Side-chain swaps in a nanobody against ribosomal protein uS15

The target, small ribosomal subunit protein uS15: MSITAERKTELIQEYATKPNDTGSPEVQVAILSERIANLTEHFKDHGKDNHSRRGLLKLVSTRRRLLDYVKTVDDARYKALIEKLGLRR

The starting nanobody (VHH): EVQLQASGGGLVQAGGSLRLSCAASRSVSSMLAMGWYRQAPGKQRELVASIFRDGGTDYPDSVKGRFAISRDNAENTVYLQMNSLKPEDTAVYYCNTIDENFEDFWGQGTQVTVSS

Predicted complex (target, then binder):
């Protein structure tokens, strides 16, 4: 499930930790979260495709890896990011 | 928050079987997906079985036909039946769930060791 260039730009602007931030863990997690949501909406309409299920699980696993990294290097950044994403820890 | 407790690991000879259990602190019937992963020393964590809320299951080729994931909604437990075990299946096995808000929760691992 793709994400539009406009939506990606919005997420980068919202989650950027500094000017020109296009690749920080915060930005990457935000983009992953949007892709997870879009892929889940696809399931509602198109049934039970194992390729799409594997894709969803890979996105979730990648997001967890990035979140764990942020938690390891800076717990305060991790907590702020989780709160902004609306994730319950 | 969902707490997961994995159990059933141990030492088994090649060709043998083990059944792993993952007890959840909340209803498993409401989870979007549940899965088993494994990680051998020096290797990346890999998915070995998944089950979605609609009952759909999937496995990588390395375990297909040998591993089977199932769930018991009454016991709030997910199982991994592992048959025809090989030494390369030796790893720490982790269960996880993904809830309706797409948040992931992970259990502590259980060690599986397959001797030749």
């Amino acid at each position: 499930m793709s994400i539009t260039a406009e939506r990606k730009t919005e997420l980068i602007q919202e989650y950027a930790t500094k000017p020109n931030d296009t690749g920080s863990p915060e930005v990457q997690v935000a983009i992953l979260s949007e892709r997870i949501a879009n892929l889940t909406e696809h399931f509602k309409d198109h049934g039970k495709d194992n390729h799409s299920r594997r894709g969803l699980l890979k996105l979730v696993s990648t997001r967890r890896r990035l979140l764990d990294y942020v938690k390891t290097v800076d717990d305060a950044r991790y907590k702020a990011l989780i709160e902004k994403l609306g994730l319950r820890r | 928050e969902v707490q997961l407790q994995a159990s059933g690991g141990g030492l088994v000879q090649a060709g043998g079987s083990l059944r792993l259990s993952c007890a959840a602190s909340r209803s498993v019937s409401s989870m979007l997906a549940m899965g088993w992963y494994r990680q051998a020393p020096g290797k990346q964590r890999e998915l070995v079985a998944s089950i979605f809320r609609d009952g759909g299951t999937d496995y990588p080729d390395s375990v297909k036909g040998r591993f089977a994931i199932s769930r018991d909604n009454a016991e709030n437990t997910v199982y991994l039946q592992m048959n025809s075990l090989k030494p390369e299946d030796t790893a720490v096995y982790y269960c996880n769930t993904i809830d309706e808000n797409f948040e992931d929760f992970w259990g502590q691992g259980t060690q599986v060791t397959v001797s030749s």

The site was a largely helical, arginine-rich face of the target. Its Leu56, Leu57 and Val60 formed a hydrophobic patch, flanked by Asn50, Arg53 and Arg54 on one side and Arg63 and Arg64 on the other. The nanobody's CDR2 covered the Arg53 side, while CDR3 covered the Arg64 side and also reached the target's Ile36, Thr40 and C-terminal loop.

All structures and binding outcomes here were computed, and none was measured. Residues are numbered sequentially along each chain, without an antibody numbering scheme. Each variant was made from the best design up to that point, called the template.

1. As far as predicted binding went, E103K in CDR3 was beneficial. Glu103 had rested against the target's Leu87 and Arg88 and hydrogen bonded to the Arg88 backbone. Lys103 kept that bond and the Leu87 contact but no longer packed against Arg88. These contacts did not explain the gain, and charge alone would have argued against lysine beside so many arginines. This variant became the template.

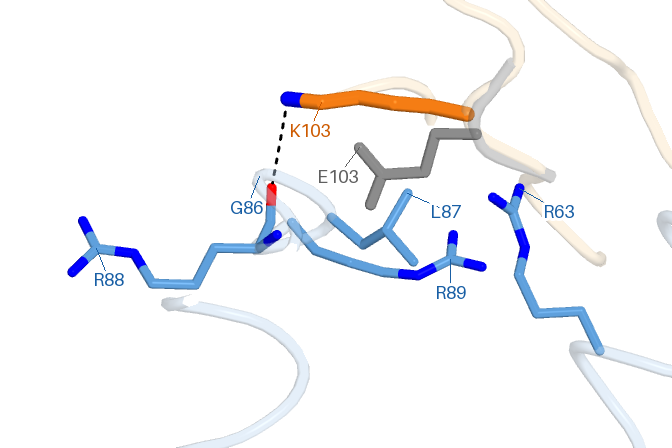
E103K beside target Leu87, Arg88 and Arg89, with the old side chain in gray, the new one in orange and target residues in blue. Dashes in these pictures mark polar contacts in a single prediction; the text follows the consensus of the predictions, so the two can differ.

2. Predicted affinity after D58L in CDR2: about unchanged. Asp58 had touched the target's Asn50 and formed a salt bridge with its Arg54. Leucine gave up the bridge and lay against target Asn50, Arg53 and Arg54, while the binder's Phe52 lost contact with target Leu56. Packing along the arginines' hydrocarbon stems may have made up for the losses. The swap was not kept.

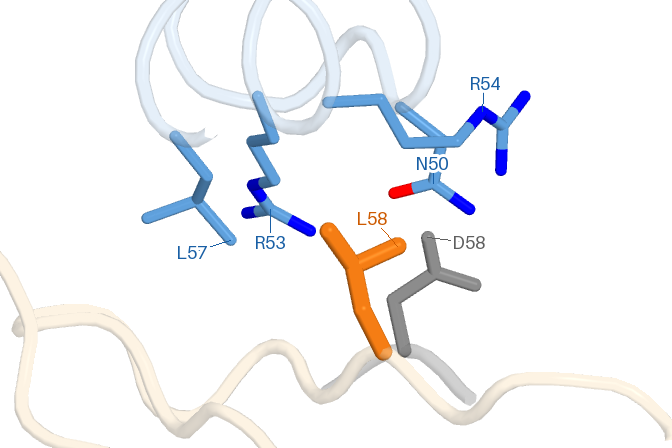
D58L with target Asn50, Arg53, Arg54 and Leu57.

3. For the binder carrying D58K, the modelled association was strongly disfavored relative to the template. No reliable bound arrangement emerged, so there were no new contacts to read. The swap put a positive charge where aspartate had paired with the target's Arg54, which made repulsion a likely cause. Asp58 stayed.

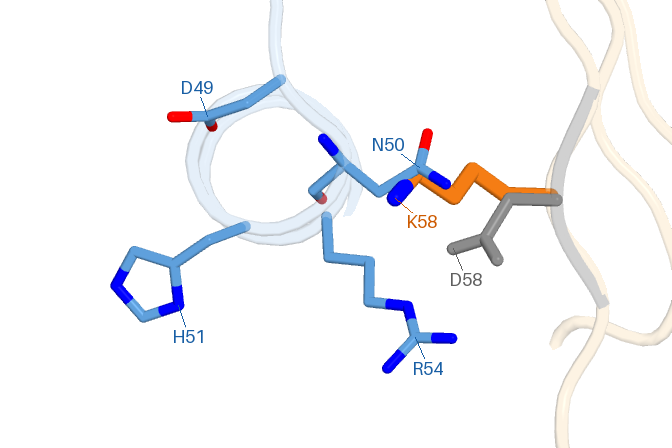
D58K laid onto the template's pose, near target Asp49, Asn50, His51 and Arg54.

4. Bottom line on D54N in CDR2 with F102L and D104E in CDR3: much poorer predicted binding. In the template, Asp54 had formed a salt bridge with target Arg53, Phe102 had covered target Ile36, Thr40 and Leu56, and Asp104 had paired with target Arg63 and Arg64. The variant removed a charge, shrank a hydrophobic side chain and lengthened an acid all at once. It could not be placed confidently on the target and was dropped, with no way to apportion blame from this result alone.

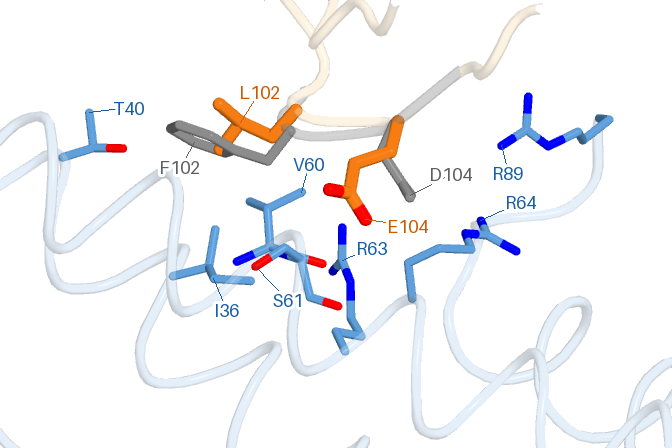
F102L and D104E laid onto the template's pose, near target Ile36, Thr40, Arg63 and Arg64.

5. The variant combining L32A, D58L and D104R was predicted to bind far less strongly than the template. Its position on the target was unresolved. Leu32 in CDR1 had only grazed target Leu56, and D58L alone had been neutral, so suspicion fell on D104R. That swap replaced an acid paired with target Arg63 and Arg64 by a residue likely to repel both, although its effect was not isolated. The template stood.

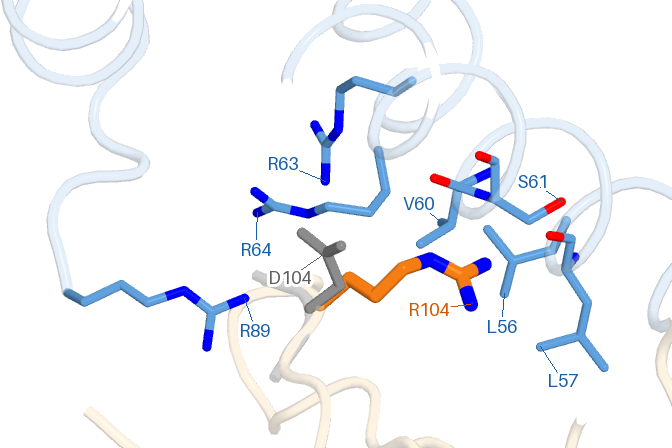
D104R laid onto the template's pose, near target Val60, Arg63, Arg64 and Arg89.

6. For computed binding to the target, F52D in CDR2 was highly detrimental. The Phe52 ring had lain against the target's Arg53, Leu56 and Leu57, and with aspartate there was no convincing complex. A short, charged side chain probably could not cover the leucines and would be costly to strip of water beside them, even with an arginine close by. Phe52 was retained.

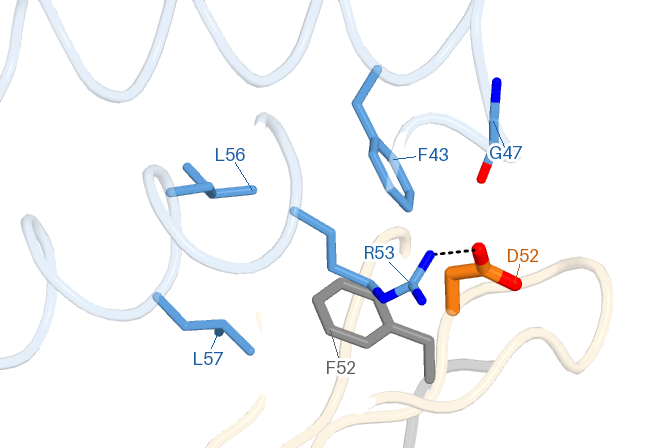
F52D with target Phe43, Arg53, Leu56 and Leu57.

7. Expected affinity after F102Q in CDR3: improved. Gln102 kept phenylalanine's contacts with target Ile36 and Thr40, along with the backbone hydrogen bond to target Arg63, and lost the contact with target Leu56. An aromatic ring was evidently unnecessary here. A polar amide may have suited the surroundings of that threonine better, but no new contact accounted for the gain. The template now carried E103K and F102Q.

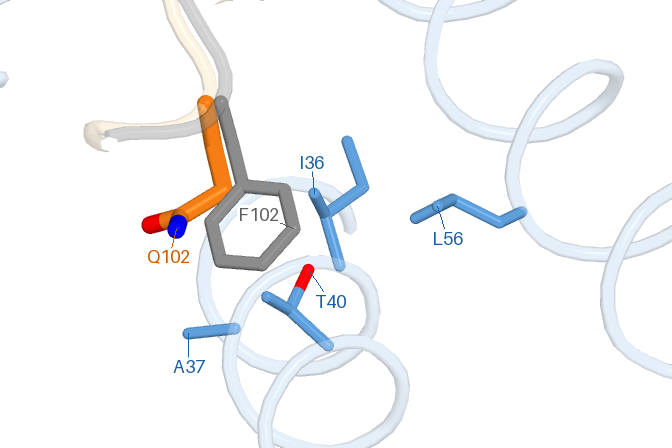
F102Q with target Ile36, Ala37, Thr40 and Leu56.

8. With D58E, the predicted association was on par with the template. Glutamate preserved the salt bridge to target Arg54 and packed against target Arg53 and Arg54 instead of Asn50. Elsewhere, the binder's Leu32 met target Thr40 and its Ser50 met target Leu57, while its Phe52 left target Leu56. The position seemed to have room for a longer acid without profiting from it, and the template kept Asp58.

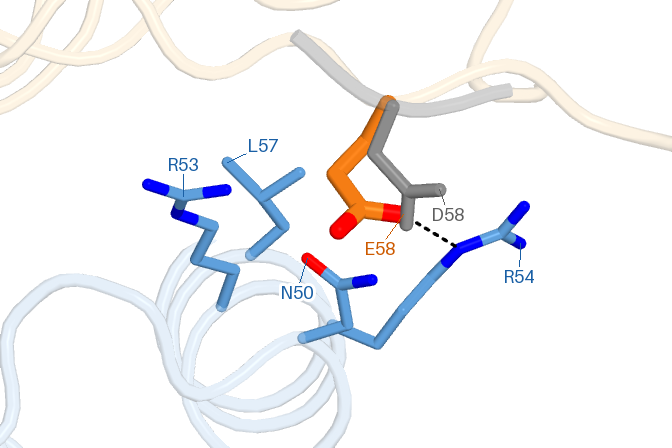
D58E with target Asn50, Arg53, Arg54 and Leu57.

9. Bottom line on D104E by itself: much poorer modelled binding. Asp104 had packed against target Val60 and Arg64 and formed salt bridges with both Arg63 and Arg64. Glu104 held on to Val60 and the Arg64 bridge, but lost the Arg63 bridge and the packing against Arg64. A new contact between binder Leu32 and target Thr40 did not compensate. With the charge unchanged, the extra methylene probably moved the carboxylate out of the spot where it could serve both arginines. The swap was discarded.

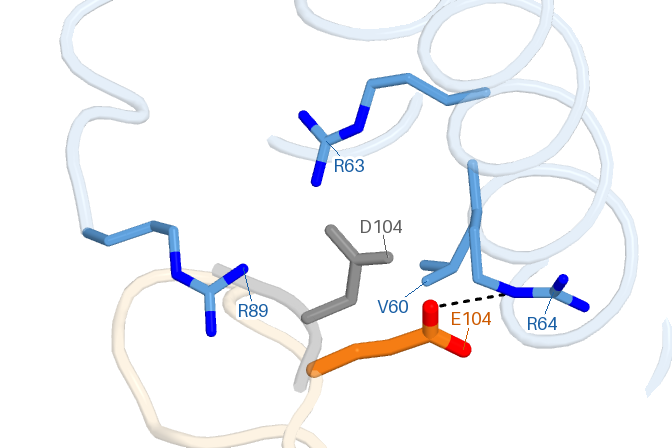
D104E with target Val60, Arg63, Arg64 and Arg89.

10. The S30T variant, altered in CDR1, was predicted to bind about as strongly as the template. Neither serine nor threonine made a lasting contact with the target, so the added methyl group presumably had nothing to act on. Ser30 stayed.

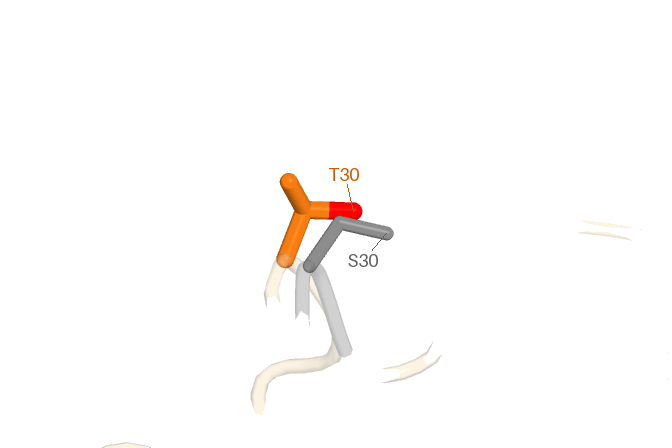
S30T, with no target residue close enough to be drawn.

11. As far as predicted binding went, D58L, K103S and F105Q together were beneficial. Leu58 again traded the salt bridge for packing against target Asn50, Arg53 and Arg54. In CDR3, Ser103 kept the hydrogen bond to the target's Arg88 backbone but let go of Leu87, and Gln105 made no persistent contact where phenylalanine had leaned on target Arg89. The binder's Leu32 gained target Thr40, while its Phe52 lost target Phe43 and Leu56. These shifts offered no clear explanation, and no single swap could be credited. All three entered the template.

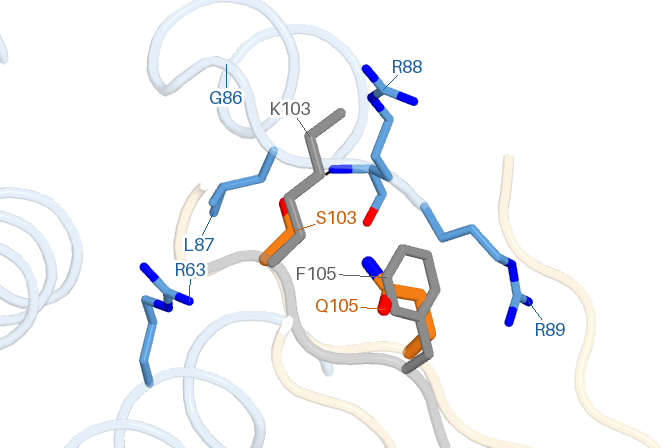
K103S and F105Q with target Arg63, Leu87, Arg88 and Arg89.

12. Computed affinity after F52V, D54E and G56D, all in CDR2: greatly reduced. Phe52 had packed against target Arg53 and Leu57, Asp54 had paired with that arginine, and Gly56 had only brushed it. The variant had no dependable binding geometry. Losing the ring was a plausible cause in view of F52D, but the longer acid or the loss of a flexible glycine could also have disturbed the loop. None was carried forward.

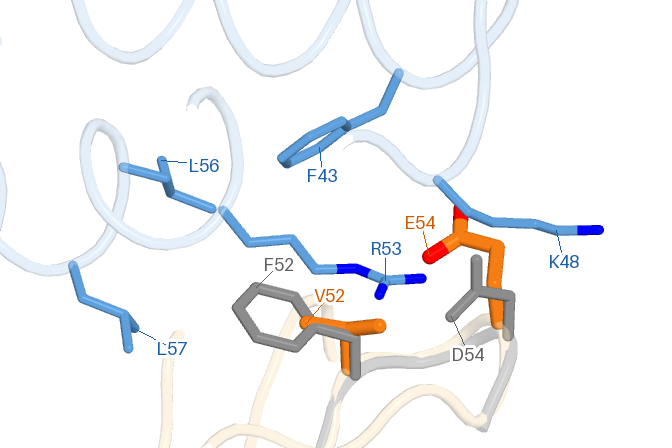
F52V and D54E laid onto the template's pose, near target Lys48, Arg53, Leu56 and Leu57.

13. For the binder carrying F52Y, L58Y and D99E, the predicted association was heavily disfavored relative to the template. Phe52 and Leu58 had both touched target Arg53, whereas Asp99 in CDR3 had no regular partner on the target. No trustworthy complex was obtained. Two tyrosines might have crowded that arginine or pushed a hydroxyl against target Leu57, though the three effects could not be separated. The template was unchanged.

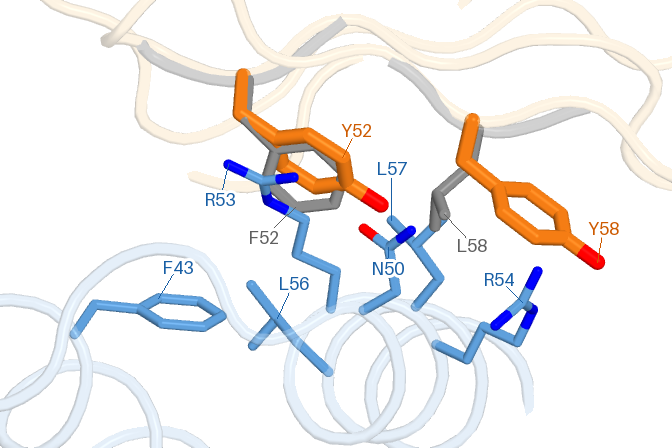
F52Y and L58Y laid onto the template's pose, near target Asn50, Arg53, Arg54 and Leu57.

14. Bottom line on L32M, D99E and D104R: far poorer predicted binding. Leu32 had touched target Thr40, Asp99 had made no stable contact, and Asp104 had bridged target Arg63 and Arg64. Like the earlier variant containing D104R, this one found no well-defined place on the target. Charge reversal was again the likeliest cause, though the accompanying swaps could have contributed. All three were set aside.

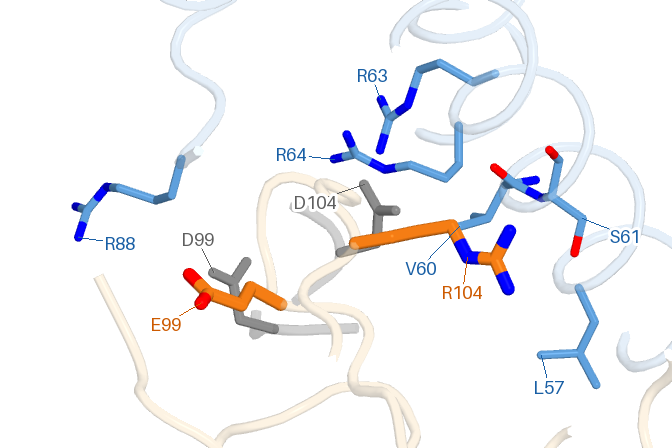
D104R and D99E laid onto the template's pose, near target Val60, Arg63, Arg64 and Arg88.

15. The D104Y variant was expected to bind much less strongly than the template. Aspartate's contacts with target Val60, Arg63 and Arg64 gave way to an arrangement too uncertain to interpret. Tyrosine can stack against arginine, but a bulky neutral ring apparently could not stand in for a compact acid making two salt bridges. Asp104 remained.

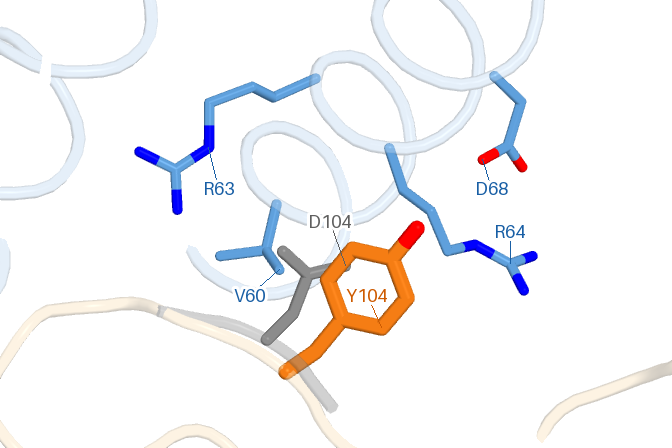
D104Y with target Val60, Arg63, Arg64 and Asp68.

16. For modelled binding to the target, L58F was detrimental. Leucine had touched target Asn50, Arg53 and Arg54, while phenylalanine kept Asn50 and Arg54 but lost Arg53. The rigid, flat ring probably fitted between the arginine stems less well than the smaller branched chain. The template kept Leu58.

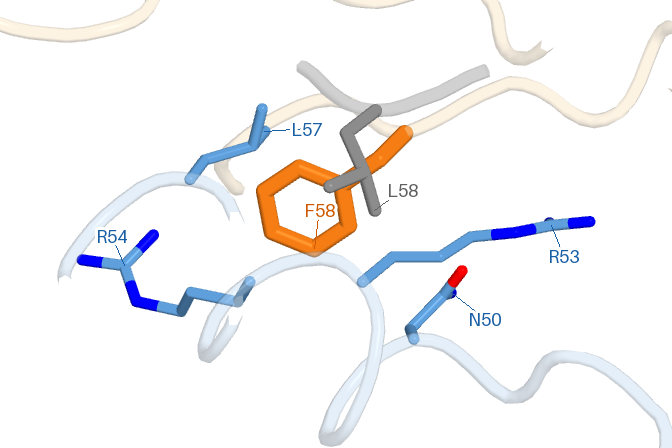
L58F with target Asn50, Arg53, Arg54 and Leu57.

The best design overall was variant 11: EVQLQASGGGLVQAGGSLRLSCAASRSVSSMLAMGWYRQAPGKQRELVASIFRDGGTLYPDSVKGRFAISRDNAENTVYLQMNSLKPEDTAVYYCNTIDENQSDQWGQGTQVTVSS

It differed from the start by D58L, F102Q, E103S (by way of lysine) and F105Q. It was predicted to bind far better than the starting nanobody, although confidence in its modelled interface was only moderate.

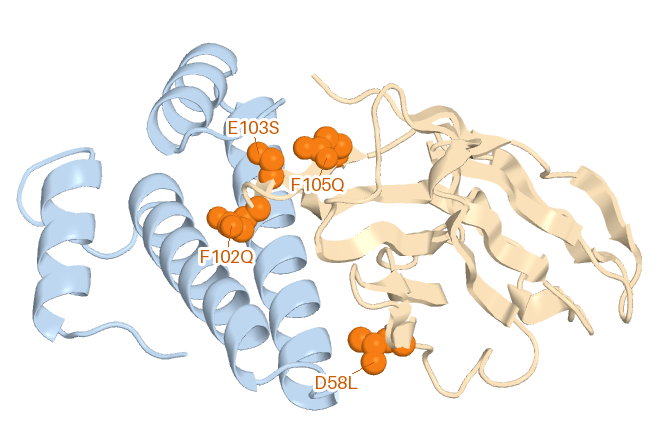
The whole final complex, with the target in pale blue, the binder in pale orange and the side chains that differ from the start as orange spheres.

Taken together, the predictions favored a binder anchored by Asp104 and Phe52. At binder position 104 they called for a short acid that reached both target Arg63 and Arg64, and even glutamate fell far short. At position 52 they favored phenylalanine against target Arg53 and Leu57, though only aspartate was tried there in isolation. The binder's Asp54 paired with target Arg53 and was replaced only in combinations that fared badly. Its Leu47, Ile98 and Trp106 packed against target Leu57, Val60 and Arg64 respectively, but were never varied.

There was more freedom around those anchors. Binder position 58 accepted an acid to pair with target Arg54 or a leucine to pack beside it. Glutamine was preferred to phenylalanine at 102, lysine and serine at 103 both preserved the bond to the target's Arg88 backbone, and the best design needed no aromatic ring at 105. The predictions argued against lysine or an aromatic ring at 58, an acid at 52, and longer, bulkier or positive residues at 104. Despite this site's many arginines, they favored negative charge only where it was placed to form a salt bridge, along with nonpolar cover for the central hydrophobic patch.